A phenylalanine on a helix of guanylate kinase, the target, sits among leucines and methionines, with charged side chains around them. Our starting nanobody is modelled against this patch.

Target sequence: MKKENLIIIVSAPSGVGKTTVIQYLMKQRDNLALSISATTRAPRHGEKHGVDYYFLSTEEFEEKIRNNEFVEYARVHDDLYGTLYSEIHRHLNSEKDLILELDIQGMRSIKNKFPKAVTIFMLPPSLKEMEFRLKNRGTESEEKIQKRLRRAFEEMKVRSEFDYTIVNYEVEQSAKDLNAIIHAEHLKSSRIEINLE

Starting nanobody: EVQLVESGGGLVQPGGSLRLSCVGSGRIDEFIIMGWYRQAPGQEPEFLARIFSDGETSYADSVKGRFTISRDLAKSTVYLQMDYLKPEDTAVYYCNAMNFSSLSEAWGQGTQVTVSS

Folding the sequences together gives this model.
């Protein structure tokens, strides 16, 4: 019996640690794939094309926009980021569940085009913990930390659009919760076709 | 819904002091951050100070050491003590509350502070 491959979208306010949780889960399972985004940003030290990102020139990125090759894209500062249709179809054809790390706009775009996508929002365990994690991301000024708190506040306002919420107390437990959601989604009656003879 | 009303603005000479008050209609609890911002004409709003429900405070570098945020929980009031005022402190000052439990935000209507001789 062939399983329906899942599209799983994980979003979180800045500083929550969603990437760490996803990477932990990826080490525990071999039937998951992480979506590789396209970007016009230059590679940083250690980043590899086709692994961390598809690093495109601005011209290449804009050509793909004109050819409707992106499911979603956005400008972040001076650089463009996006999710290619080919990346989604490649992983679904590989019979693996696909995880996308997206912001709210990206989640809405994917969900609109793939209504069965599973959407998960990750929260910090407390307001104080969120502030602590934001401060520990660098030597940012209190003004910049306040802007990040405000952005997180706005992102939390739309949490109700997501199917699930995970509160990230501990990386290992959050990965177990993420895994439980994926497992439960595969068991939905609407996703299971039975031929009883 | 939280409503915020600022008071205490006015005209003051350089080097002087003012104390702003912000009275809220709701309780200040563990899920709320109160803060002060200011905006001069033609500029973006500038963060000045915030205070958490447990009393922890943080300040923008531009006002650290001159401004003090405090609160009186019984009166649902947050204060901004402004000392050693400079002409560049002239702005409309706004009180803000972000409630992370209800995900509601309130802004006061602002109070004018003018530092001029």

All structures and outcomes here are computed predictions, and none has been checked by experiment. Residues are numbered sequentially along each chain, without an antibody numbering scheme, and substitutions are always in the binder.

The phenylalanine is target F153, and the binder's CDR3 loop gathers around it. CDR2 faces target K128, E131 and E142, while the framework reaches target E143, Q146 and R150.

## F31H/S104T

Binder F31 in CDR1 only grazes target L127, as S104 in CDR3 does target F153. Can F31H/S104T matter from such marginal positions?

Result: The variant is predicted to bind better, and both substitutions are carried forward. The new residues remain marginal, but binder I33 and the S53 backbone now contact target E131, and binder F52 meets target K135. The benefit may be indirect, and neither substitution can be credited alone.

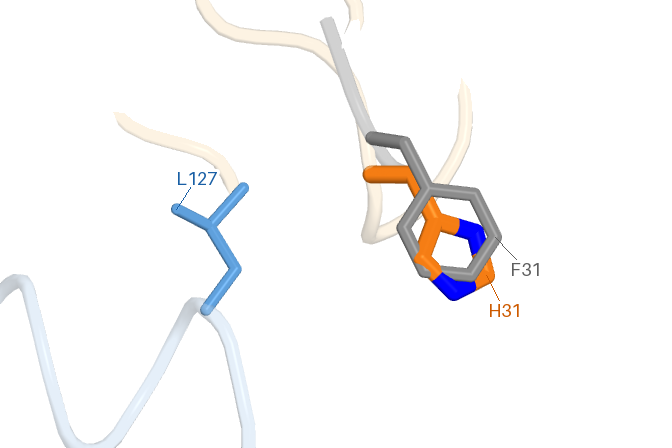
F31H beside target L127, with the old side chain gray, the new one orange and the target blue. Throughout, dashed lines are the polar contacts of just the one model drawn; the discussion ignores those that don't recur across predictions.

## R50K/S58N

In CDR2, R50 now lies against target Q146 and L149, and S58 hydrogen-bonds to target E142. What does the conservative pair R50K/S58N do?

Result: Predicted binding is worse, so the pair is dropped. K50 forms a salt bridge with target E131, and N58 hydrogen-bonds to target E131 and E142. However, the binder shifts and its I33 leaves target E131 and L149, a loss that may outweigh the new polar contacts.

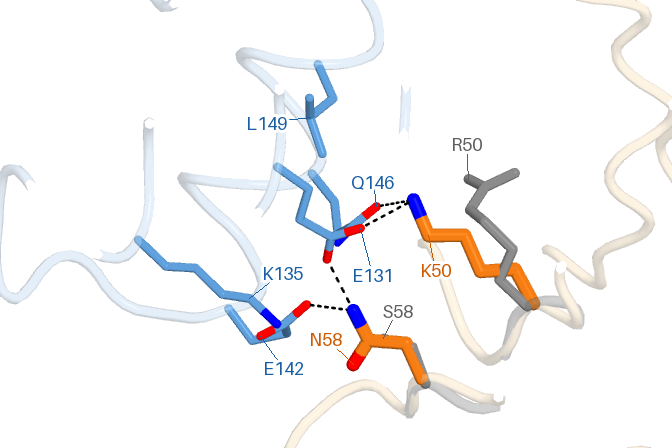
R50K/S58N near target E131, E142 and Q146, with the old binder laid onto the new pose.

## D54T

Binder D54 in CDR2 forms a salt bridge with target K135 but also sits near negatively charged target E131. Does removing its charge with D54T help or hurt?

Result: D54T is predicted to bind better and joins the best design so far. Threonine rests against target K128. Relief from repulsion is plausibly worth more than the lost salt bridge.

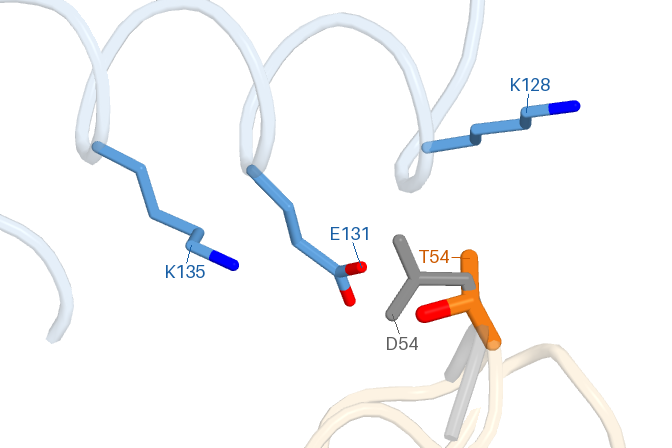
D54T with target K128, E131 and K135.

## E105P

E105 in CDR3 also has mixed neighbours: it pairs with target R150 and touches target F153, close to acidic target E154. How does E105P fare?

Result: It is predicted to bind far worse, and E105 stays. The variant cannot be placed reliably on the target, so its contacts are unknown. Proline removes the charge and restricts the backbone, and either could be responsible.

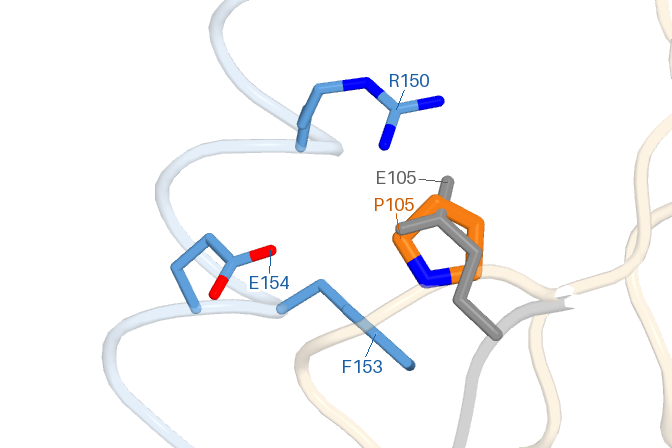
E105P laid onto the earlier design's pose, beside target R150, F153 and E154.

## R50W/S58T

Binder R50 contacts target Q146 and L149, while binder S58 hydrogen-bonds to target E142. What happens when R50W/S58T brings in a large aromatic ring?

Result: Predicted binding is about the same, and the pair is not kept. W50 lies against target Q146, L149 and R150, and T58 against target E142. Losses elsewhere, including binder F100's contact with target M130, may offset the gains.

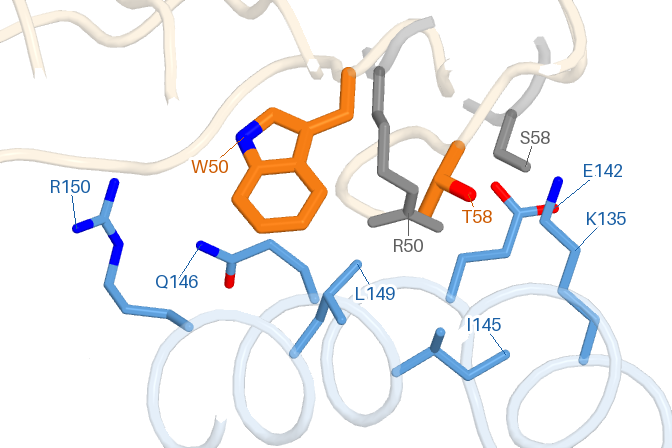
R50W/S58T with target E142, Q146, L149 and R150.

## F100Y

F100 in CDR3 nestles among target L127, M130, L149, F153 and M156. What difference does the single hydroxyl added by F100Y make?

Result: This variant is predicted to bind far worse and is discarded. No dependable binding pose emerges. One reasonable inference is that this hydrophobic pocket offers the hydroxyl too little room or no hydrogen-bond partner.

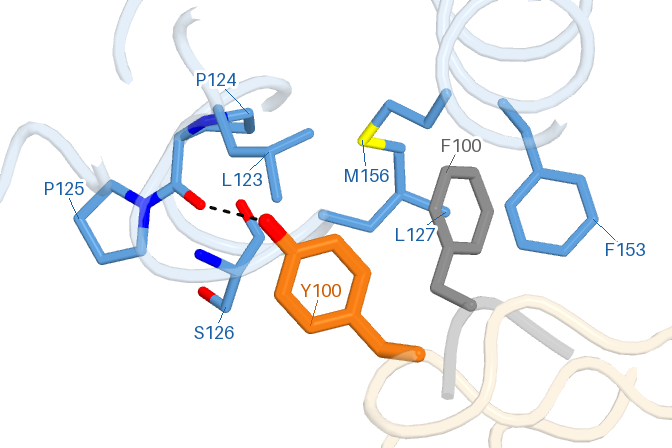
F100Y near target L127, F153 and M156.

## R50K/S53D

S53 in CDR2 touches target L127 and hydrogen-bonds to target E131 through both backbone and side chain. Binder R50 still contacts target Q146 and L149. What should we expect from R50K/S53D?

Result: Modelled binding is far worse, and neither substitution is kept. K50 pairs with target E131, but D53 finds no stable contact and the binder moves. Aspartate is probably repelled by that glutamate. Lysine may share the blame, since both K50 variants shift the pose and lose packing by binder I33.

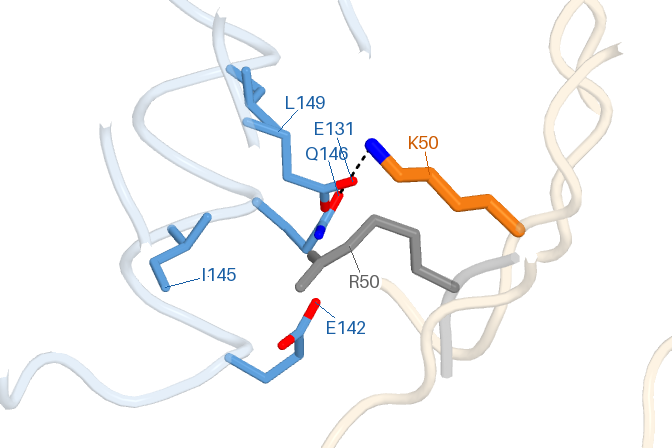
R50K with target E131, Q146 and L149.

## R50T/S58G

Binder R50 and S58 hydrogen-bond to target Q146 and E142, respectively. What if R50T/S58G shrinks both?

Result: The pair is predicted to bind better and enters the best design so far. T50 touches target Q146 without a hydrogen bond, and G58 scarcely reaches target E142. Binder F52 now meets that glutamate, and binder N96 hydrogen-bonds to target R150. The smaller residues may let their neighbours settle against the helix.

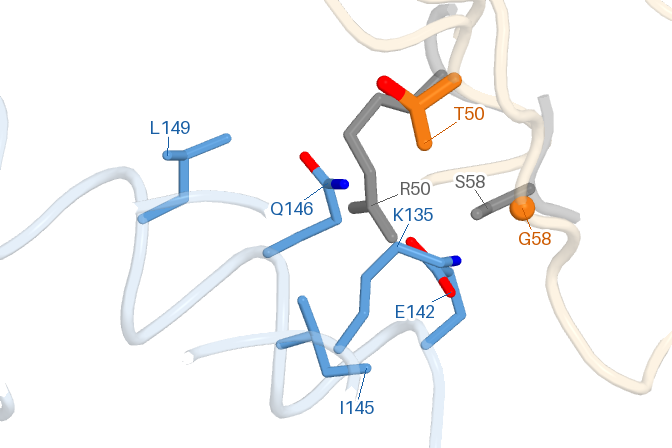
R50T/S58G with target E142, Q146 and L149.

## L103M

L103 in CDR3 leans on target F153, M156 and K157. Does the more flexible side chain of L103M change anything?

Result: There is little difference in predicted binding, so leucine stays. Methionine touches the same three residues, suggesting that either hydrophobic side chain can cover this surface.

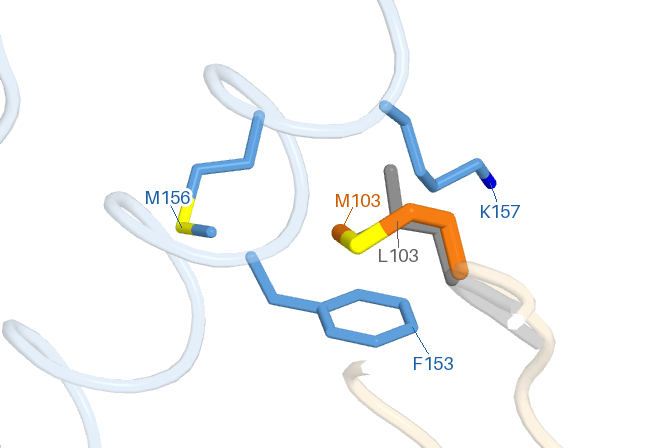
L103M with target F153, M156 and K157.

## E30Y/M98T

E30 in CDR1 brushes target L127, whereas M98 in CDR3 lies across target L149, R150 and F153. Which way does E30Y/M98T go?

Result: It is predicted to bind worse and is set aside. Y30 remains peripheral, and T98 retains only target F153. Binder Y37 and N96 also lose their hydrogen bonds to target R150. The short, polar threonine is the likelier cause, although it is not tested alone.

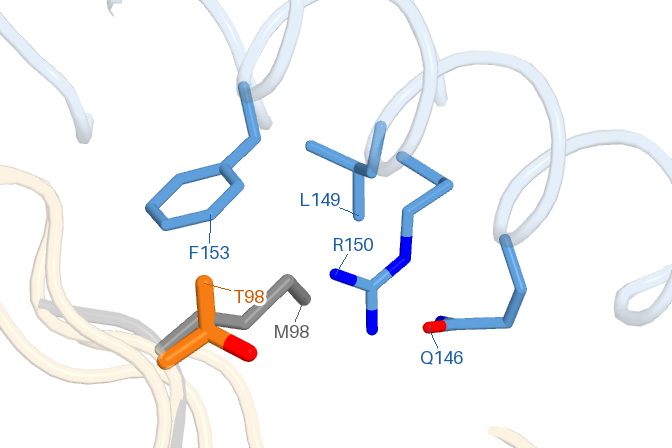
M98T with target L149, R150 and F153.

## M98L

Binder M98 therefore still spans target L149, R150 and F153. What about M98L, which is branched and hydrophobic?

Result: Predicted binding holds about level, and methionine is retained. Leucine also contacts only target F153, but the hydrogen bonds to target R150 survive. Reduced packing alone thus seems insufficient to explain the previous outcome.

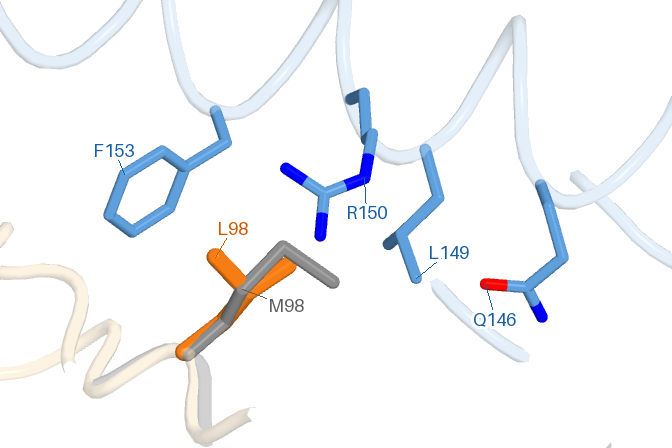
M98L with target L149, R150 and F153.

## G58S/N99S

Binder G58 is just within reach of target E142, and N99 in CDR3 skims target F153. Is G58S/N99S, which restores the original serine at 58, a gain or a loss?

Result: The variant is predicted to bind worse and is dropped. S58 regains its hydrogen bond to target E142, and other polar contacts appear, but binder F47 and F52 lose their packing against that glutamate. The aromatic contacts may matter more, though N99S could contribute.

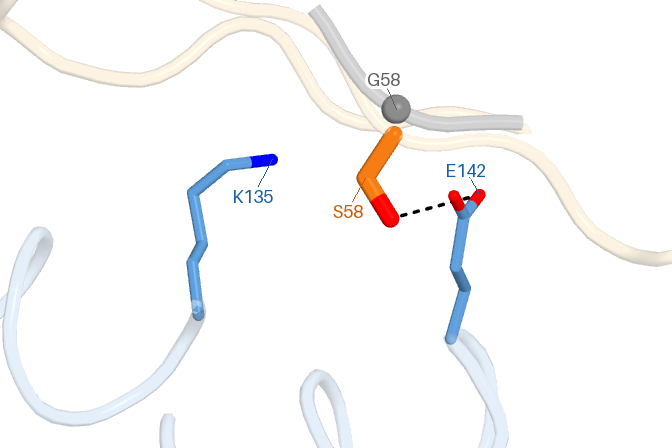
G58S with target K135 and E142.

## N99E

Binder N99 makes only glancing contact with target F153. Does the negative charge of N99E register?

Result: Modelled binding is essentially unchanged, and asparagine stays. Glutamate hardly touches the target either, which probably explains the tolerance.

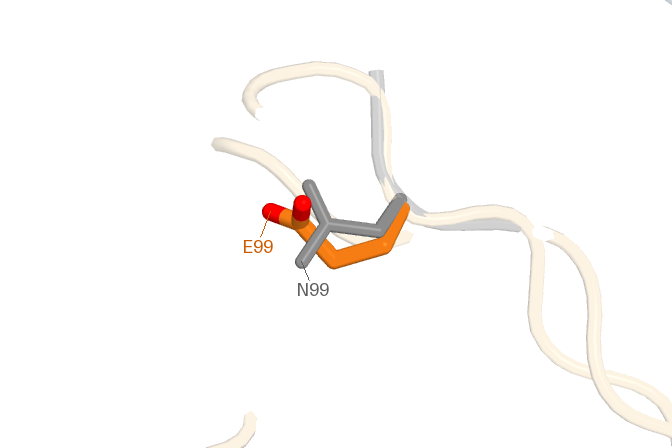
N99E, with no target residue close enough to be drawn.

## T54R/M98L

Binder T54 rests against target K128, and binder M98 against target L149, R150 and F153. How does T54R/M98L compare?

Result: It is predicted to bind about equally well and is not adopted. R54 keeps contact with target K128 despite their like charges, while L98 touches target L149 and F153. The flexible arginine and lysine may hold their charges far enough apart to limit the cost.

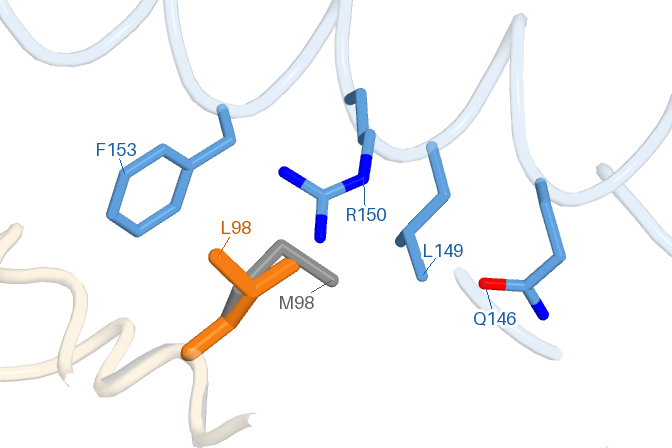
M98L, from the T54R/M98L variant, with target L149, R150 and F153.

## T104H/E105Q

Binder T104 lightly touches target F153, and binder E105 forms its salt bridge with target R150 near target E154. T104H/E105Q removes both the charge attraction and the repulsion, so where does the balance fall?

Result: Binding is predicted to be worse, and the pair is rejected. H104 stays marginal, while Q105 still touches target F153 and hydrogen-bonds to target R150. A neutral hydrogen bond is probably a poor replacement for this salt bridge, although an effect of histidine cannot be excluded.

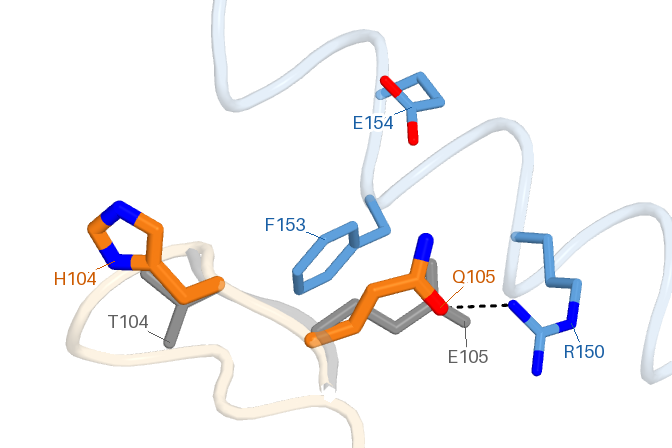
T104H/E105Q with target R150, F153 and E154.

## What the target wants

The best design overall carries F31H/R50T/D54T/S58G/S104T. It is predicted to bind far better than the starting nanobody, with moderate confidence in the modelled interface.

Final nanobody: EVQLVESGGGLVQPGGSLRLSCVGSGRIDEHIIMGWYRQAPGQEPEFLATIFSTGETGYADSVKGRFTISRDLAKSTVYLQMDYLKPEDTAVYYCNAMNFSSLTEAWGQGTQVTVSS

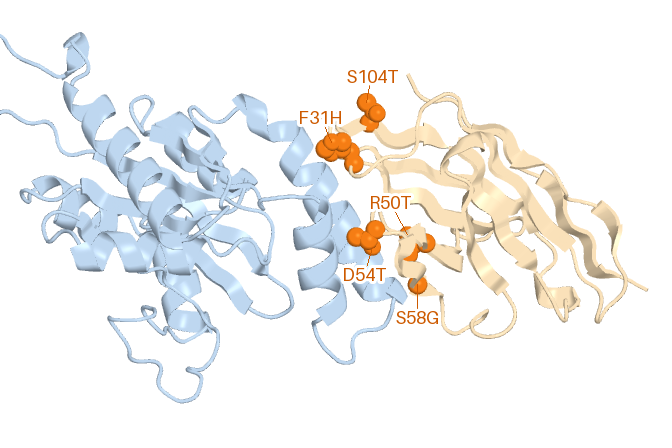
The final complex, with the target pale blue, the binder pale orange and side chains that differ from the start as orange spheres.

The predictions favor hydrophobic CDR3 side chains around target F153: phenylalanine at binder position 100, and methionine or leucine at 98 and 103. Target R150 is best served by binder E105, supported by hydrogen bonds from binder Y37 and N96.

In CDR2, they favor serine at 53 to hydrogen-bond with target E131, a non-acidic residue at 54, and threonine at 50 together with glycine at 58. Binder I33, F47 and F52 supply the surrounding packing.

They argue against tyrosine at 100, proline at 105 and acidic side chains beside target E131, and less certainly against lysine at 50, threonine at 98 and glutamine at 105. On this surface, extra polar contacts are not expected to help when they displace existing packing.